# Design review: a nanobody against toxin ParE1/3/4

Target, toxin ParE1/3/4 from Alphaproteobacteria: MKIRRLPQAIRDVDDIWLYIARHDPDAATRLVERLVSSVARLADYSESGPARPEIGAGARSVTVGNYLVLYRVERDSVDIVRVVHGAQDSLGLLP

Starting nanobody, numbered sequentially along the chain: QLQLVESGGGLVQPGGSLRLSCEASGFTDEIIRYGWYRQAPGKQRELVAFILSDNKIYYADSVKGRFTISRDNAKNTVYLQMNSLRPEDTAIYYCAKMGMSEDGDILIIIFYWGKGTPVTVSS

Predicted complex (target, then binder):
């Protein structure tokens, strides 16, 4: 399957990187690398994350550190929809 | 070869101005996720200013109102205009870019640093 990163997920990663990189750019980069690696595995293991129907039809998630990656399995792709801090309310995040 | 080359550093009196340039070469993506860090002797490297996607701009509190980051996409160049310089602005200034590229379905993220350009603010 292909990995497709939606615009909101790209912006989420920028904001996460910036929040950490103000003081520790190496730690910020390592976190983003962990996020990318976890996302890359979804190409082969697309149903490995728990289903999250309360967020939206077909929604699933995977956790990386304190962050939650929200995604949907489409016919030909795994769409990365959002990347959020694990304590955030997820109900309003999907379009 | 992927390179970031800084220029424009030097010695300046307090209250003076400098304009730093960073030319990026070898990158094939849009010129975003660029910025400037600085490191004073004996201190940790700190983020000074950064351009993100959607043209969002970050400035450190210590430089807001005095420094302006900008870019020229046609020249693949990022600028830092530094006004009202103070002795505490003395540091090596580094251009930085978070490069993002796709290899098939895999997003590759690499953080690039320039060699640095020294800035000294003293009488």
């Amino acid at each position: 399957m292909k990995i497709r990163r939606l615009p909101q997920a790209i912006r989420d990663v920028d904001d996460i990187w910036l929040y950490i990189a103000r003081h520790d750019p190496d730690a910020a980069t390592r976190l983003v690398e962990r996020l990318v690696s976890s996302v890359a595995r979804l190409a082969d293991y697309s149903e490995s994350g728990p289903a999250r129907p309360e967020i939206g039809a077909g929604a699933r998630s995977v956790t990386v550190g304190n962050y939650l990656v929200l995604y949907r399995v489409e016919r030909d792709s795994v769409d990365i929809v959002r990347v959020v801090h694990g304590a955030q309310d997820s109900l309003g995040l999907l379009p | 070869q992927l390179q970031l080359v800084e220029s424009g550093g030097g010695l300046v009196q307090p209250g003076g101005s400098l304009r730093l340039s960073c030319e990026a070469s070898g990158f094939t993506d849009e010129i975003i996720r660029y910025g400037w860090y600085r490191q004073a002797p004996g201190k940790q490297r700190e983020l000074v200013a950064f351009i993100l996607s959607d043209n969002k701009i970050y400035y450190a509190d210590s430089v807001k109102g005095r420094f302006t980051i900008s870019r020229d996409n046609a020249k693949n160049t990022v600028y830092l205009q530094m006004n009202s310089l103070r002795p505490e602005d003395t540091a090596i200034y580094y251009c930085a870019k978070m490069g993002m590229s796709e290899d098939g379905d895999i997003l590759i993220i690499i953080f690039y640093w320039g060699k640095g350009t020294p800035v000294t603010v003293s009488s």

All structures and binding effects described here were computed, not measured.

## CDR1 and the CDR3 contact with target W17

Trial 1 made I32L in the binder's CDR1, where isoleucine had no consistent contact with the target. In the starting design, which served as the first parent, the substitution was predicted to be unfavorable to binding and was dropped. The variant could not be placed reliably on the target, and the contacts did not explain why.

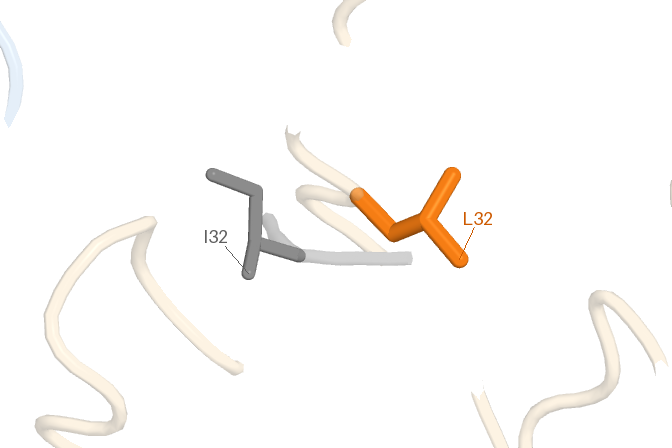
I32L, with the old side chain gray and the new one orange; target residues, blue in close-ups, were too distant to draw. In every panel, a dashed line is a polar contact in that particular model; some don't hold up in repeat predictions, and the text doesn't count them.

Trial 2 made F111L in CDR3, where phenylalanine lay against target W17 and T29. Engineered into the parent, it greatly tightened predicted binding, and the variant became the new parent. Leucine kept both contacts and added target P25, while the backbone of binder I109 gained a hydrogen bond to target E33. The smaller hydrophobic side chain probably let the loop settle more snugly.

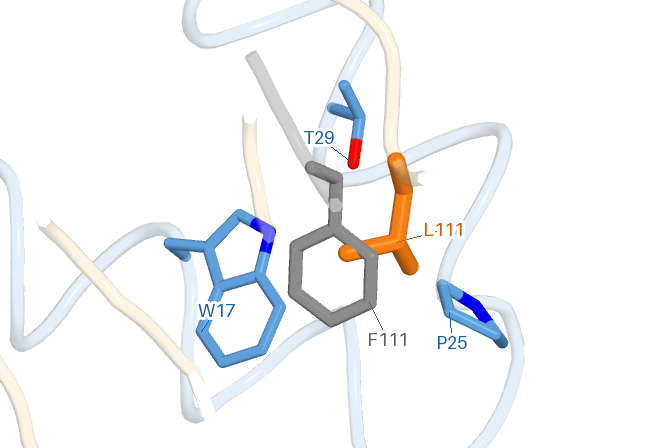
F111L beside target W17, P25 and T29.

## CDR2 and CDR3 along the target helices

Trial 3 combined L52R and S53D in CDR2. Binder L52 had rested on target D14 and W17, and S53 had hydrogen-bonded to D14 through both backbone and side chain. Once the pair was introduced, the modelled interaction was severely undermined, and the parent stayed. No dependable binding mode emerged. Losing a hydrophobic contact or setting an acid beside D14 could each have been responsible.

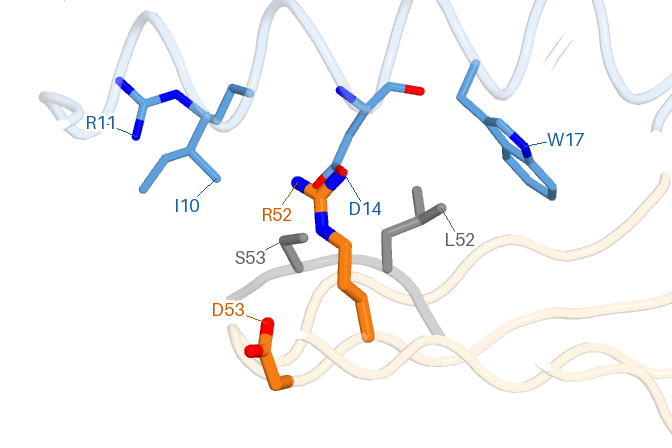
L52R and S53D, overlaid on the parent's pose, with target I10, R11, D14 and W17.

Trial 4 paired L107W and L111E in CDR3, where L107 touched target V36 and L111 met W17, P25 and T29. The pair was predicted to be highly unfavorable to binding and was discarded. The structure of the complex was uncertain. A charge on a largely nonpolar patch and the bulk of tryptophan were both plausible causes.

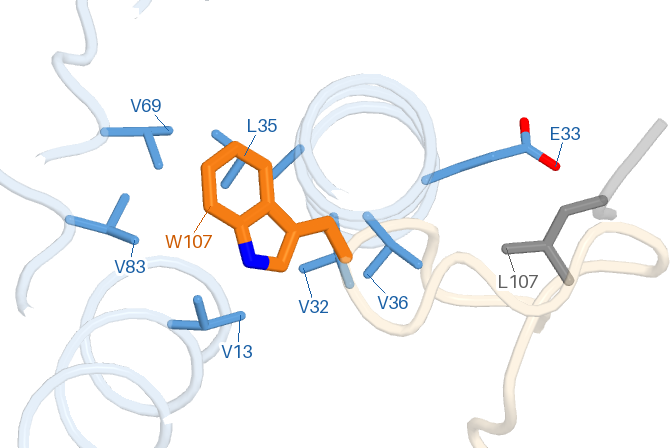
L107W, overlaid on the parent's pose, with target V13, V32, E33, L35, V36, V69 and V83.

Trial 5 made F50L, L107Y and I108R. In CDR2, F50 had leaned on target W17; in CDR3, L107 had touched target V36 and I108 had grazed E33. Together the substitutions sharply loosened predicted binding, and none was kept. The model gave no trustworthy placement. Reduced coverage of W17 may have mattered, but the three effects could not be separated.

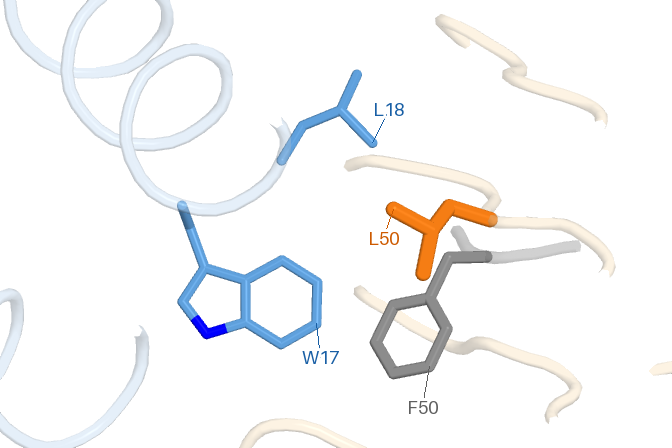
F50L near target W17 and L18.

Trial 6 made M98L and I109V in CDR3. M98 had contacted target W17, while I109 had covered target V32, E33 and V36. With both in place, the predicted interaction was strengthened, and this variant became the parent. L98 reached target T29 as well as W17, and V109 kept all three packing partners but lost the backbone hydrogen bond to E33. Binder L52 shifted from target W17 to L18. Compact aliphatic side chains may have fitted this surface better, though neither substitution was tested alone.

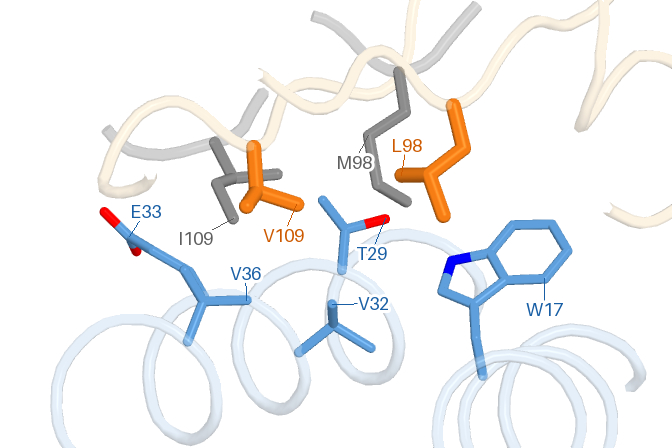
M98L and I109V with target W17, T29, V32, E33 and V36.

## Around target D14, D15 and R22

Trial 7 combined R33Y in CDR1, K56R in CDR2 and I106R in CDR3. R33 and K56 had formed salt bridges with target D14 and D15 respectively, and I106 had no stable partner. In the prediction, the set seemed inconsequential for binding, so the parent stayed. Y33 hydrogen-bonded to D14 and lay against D14 and W17, R56 kept the D15 bridge, and R106 remained unengaged. Binder V109 gained a backbone bond to target E33, but packing was lost elsewhere, including that of binder L111 on W17. Gains and losses may have cancelled.

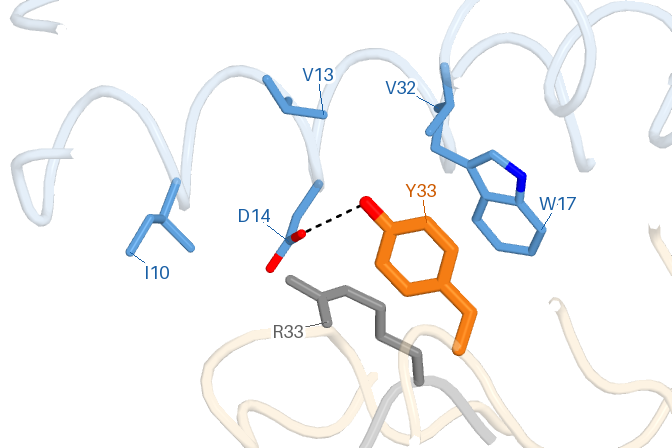
R33Y among target I10, V13, D14, W17 and V32.

Trial 8 made Y58S in CDR2 and L107P in CDR3. Y58 had rested on target L18 and R22, while L107 in this parent only skimmed target E33, V36, S37 and A40. The pair roughly preserved predicted binding and was not adopted. S58 kept the L18 contact and hydrogen-bonded to R22, and P107 settled on V36 and A40. These contacts perhaps made up for the missing aromatic ring, or neither position mattered much here.

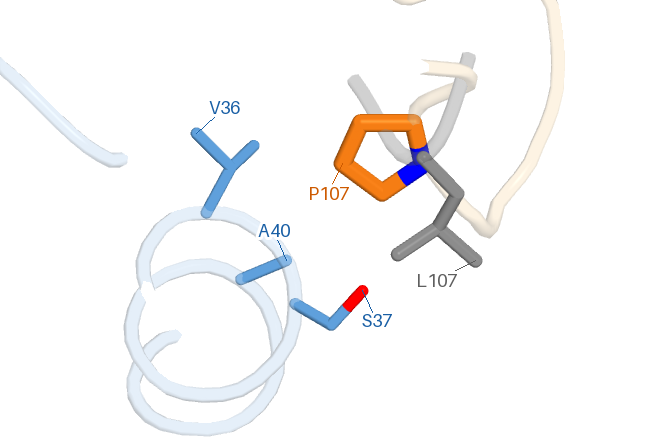
L107P beside target V36, S37 and A40.

Trial 9 paired R33Y with Y58D, replacing the arginine bridged to target D14 and the tyrosine lying on target L18 and R22. Once both were made, the computed interaction was greatly weakened, and the parent was retained. Yet Y33 hydrogen-bonded to D14 and touched W17, while D58 kept L18 and formed a salt bridge with R22. The contacts did not explain the loss. Since R33Y had been tolerated in trial 7, the cost of partly burying aspartate was one possibility.

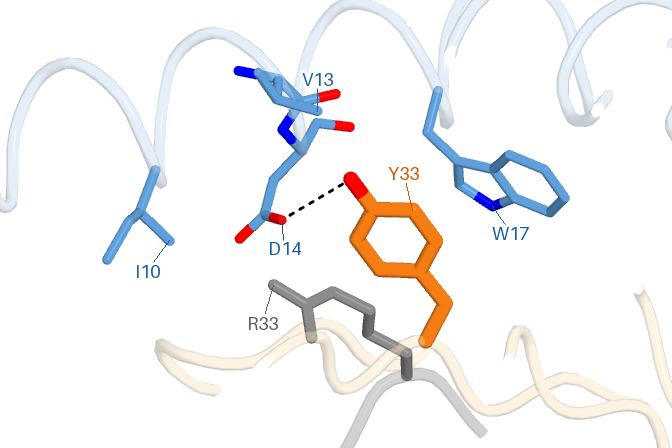
R33Y with target I10, V13, D14 and W17.

Trial 10 made Y58A alone, removing the ring that met target L18 and R22. It was predicted to be of little consequence for binding and was not carried forward. Alanine still touched L18, and the backbone of binder Y59 hydrogen-bonded to R22, although binder L111 lost target W17. The tyrosine ring appeared dispensable.

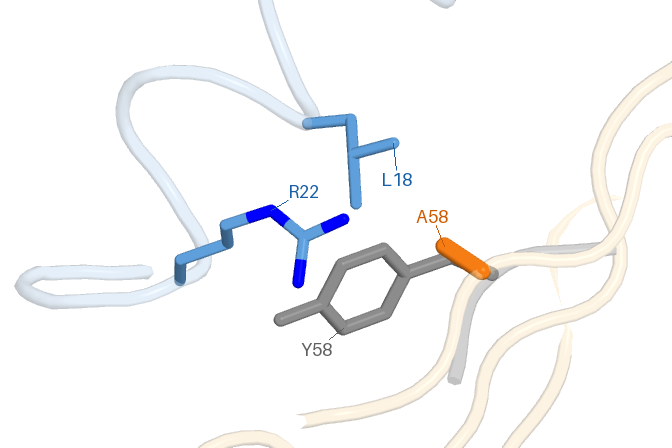
Y58A beside target L18 and R22.

## The CDR2 turn and the CDR3 contact surface

Trial 11 combined S53R and L111Y. S53 had supplied hydrogen bonds to target D14, and L111 had sat against target W17, P25 and T29. Built into the parent, the pair greatly loosened modelled binding and was dropped. R53 traded the D14 bonds for contact with target I10. Y111 kept W17 and P25, but both it and binder L98 lost T29. Either the missing hydrogen bonds or the return of a large ring at 111 could have accounted for the decline.

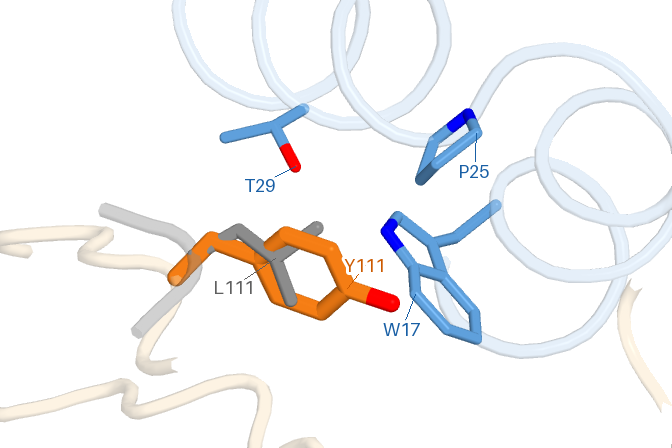
L111Y with target W17, P25 and T29.

Trial 12 made D54N in CDR2 along with L111N. D54 had touched target R11 and formed a salt bridge with it, and L111 had covered target W17, P25 and T29. After these substitutions, the predicted interaction was heavily undermined, and the parent stayed. N54 only brushed R11 and D14. N111 hydrogen-bonded to target D26 and T29 but left W17 and P25. The new polar bonds probably could not repay the lost packing and salt bridge.

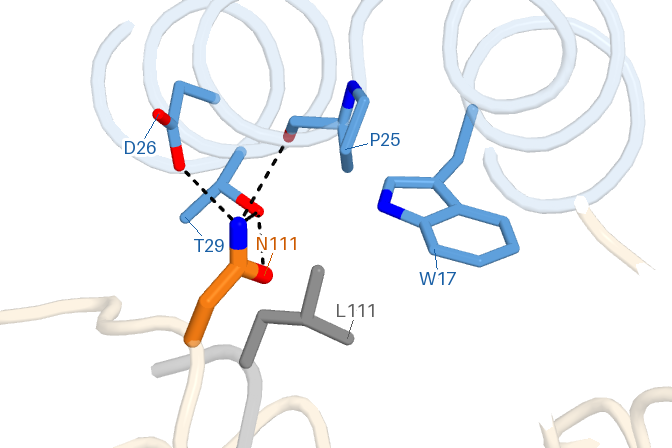
L111N with target W17, P25, D26 and T29.

Trial 13 made D54F, K56R and L107P. D54 and K56 had been paired with the opposite charges of target R11 and D15, while L107 lay loosely near target V36 and its neighbors. The combination was predicted to be favorable to binding and became the parent. F54 spread over target P7, I10 and R11. R56 bridged both D14 and D15, lay along R11 and hydrogen-bonded to its backbone. P107 met target V36, S37 and A40. Because K56R and L107P had each appeared in neutral variants, the hydrophobic coverage by F54 was a likely contributor, but no variant isolated it.

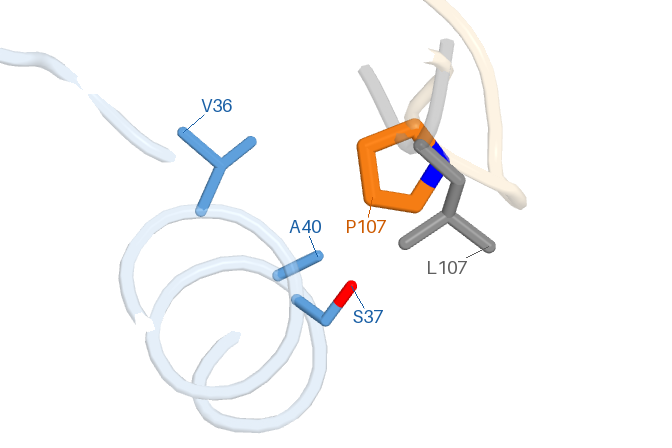
L107P against target V36, S37 and A40.

## From target R22 across W17 to R5

Trial 14 made Y58A in the new parent, where tyrosine still contacted target L18 and R22. The substitution left computed binding about the same and was not kept. As before, alanine retained L18 and the binder's Y59 backbone bonded to R22, again suggesting that the ring added little.

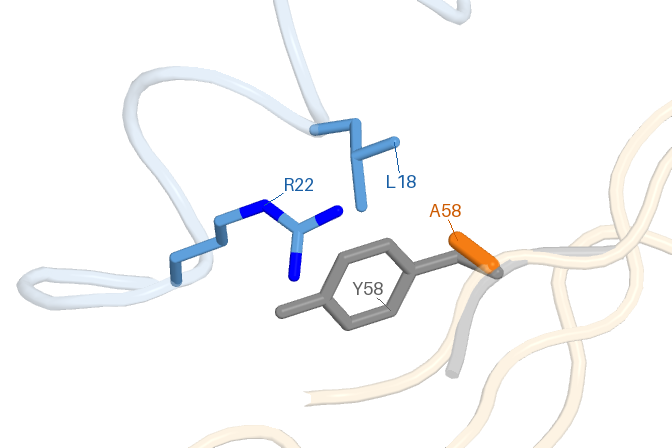
Y58A with target L18 and R22.

Trial 15 made L98Y and L111Y in CDR3. Both leucines had touched target W17, with L111 also reaching P25 and T29. Once the tyrosines were introduced, the predicted interaction was weakened, and the leucines stayed. Y111 kept the same partners and Y98 added target V32, but binder I31 lost target I10, L52 lost L18, and R56 lost its bond to the R11 backbone. The larger rings may have nudged the binder out of position.

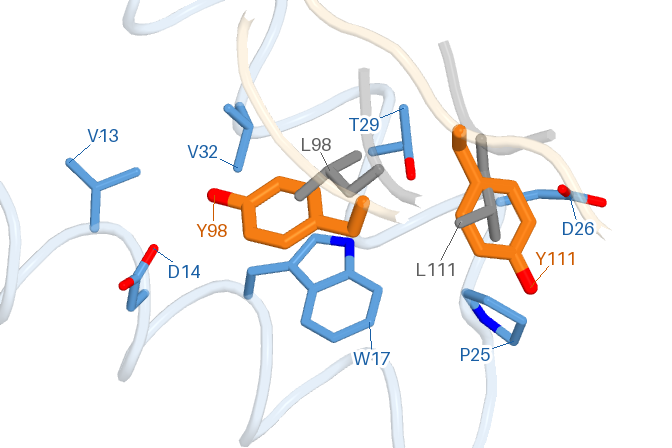
L98Y and L111Y among target V13, D14, W17, P25, D26, T29 and V32.

Trial 16 made E102V in CDR3, where glutamate had only glancing contact with target R5. It was predicted to make little difference to binding, and the parent was retained. Valine found no lasting partner, and binder R56 lost its hydrogen bond to the target's R11 backbone. Position 102 was probably too peripheral to matter much.

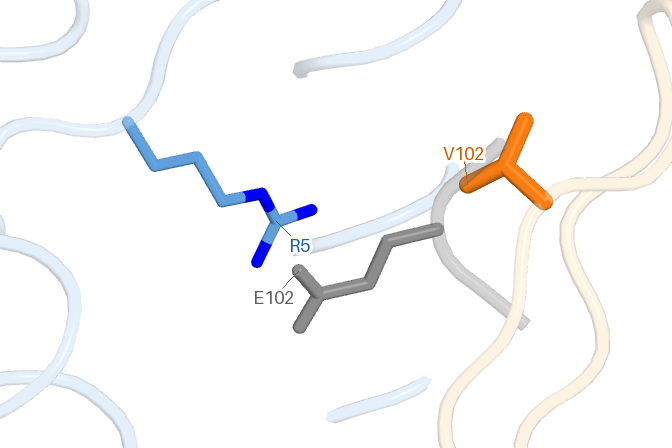
E102V near target R5.

## The whole interface

The best design came from trial 13 and carried D54F, K56R, M98L, L107P, I109V and F111L. It was predicted to bind far better than the starting nanobody, with a confidently modelled interface.

Final sequence: QLQLVESGGGLVQPGGSLRLSCEASGFTDEIIRYGWYRQAPGKQRELVAFILSFNRIYYADSVKGRFTISRDNAKNTVYLQMNSLRPEDTAIYYCAKLGMSEDGDIPIVILYWGKGTPVTVSS

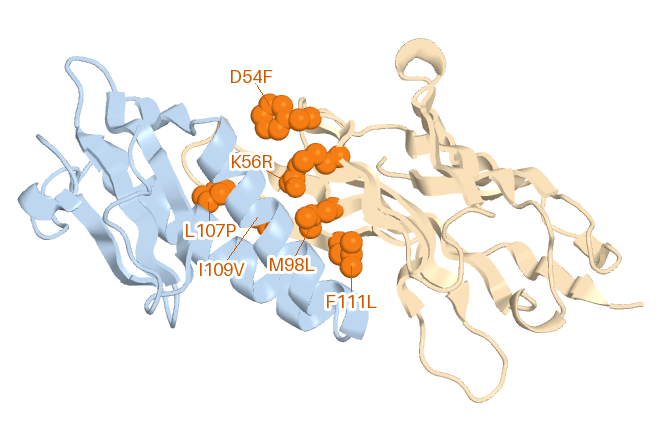
The final complex, with the target pale blue, the binder pale orange and side chains that differ from the start as orange spheres.

The predictions favored hydrophobic coverage of target W17 by binder F50, L52, L98 and L111. Leucine at 111 had the clearest support, as the only gain traced to a single substitution. Compact V109 and P107 suited the helix around target V36, and aromatic F54 suited target P7, I10 and R11, though each arrived with other changes. The target's acidic D14 and D15 were met by positive side chains at binder 33 and 56 and a small hydrogen-bonding serine at 53. Binder position 58 tolerated alanine, and 102 tolerated valine.

The predictions disfavored I32L and, within combined substitutions, charged, polar or aromatic replacements for L111, tyrosine at 98, charges at 52 and 53, leucine at 50, large aromatics at 107 and aspartate at 58. Added hydrogen bonds or salt bridges did not reliably improve predicted binding, whereas every improvement came with new nonpolar packing and left the bonds to target D14 in place.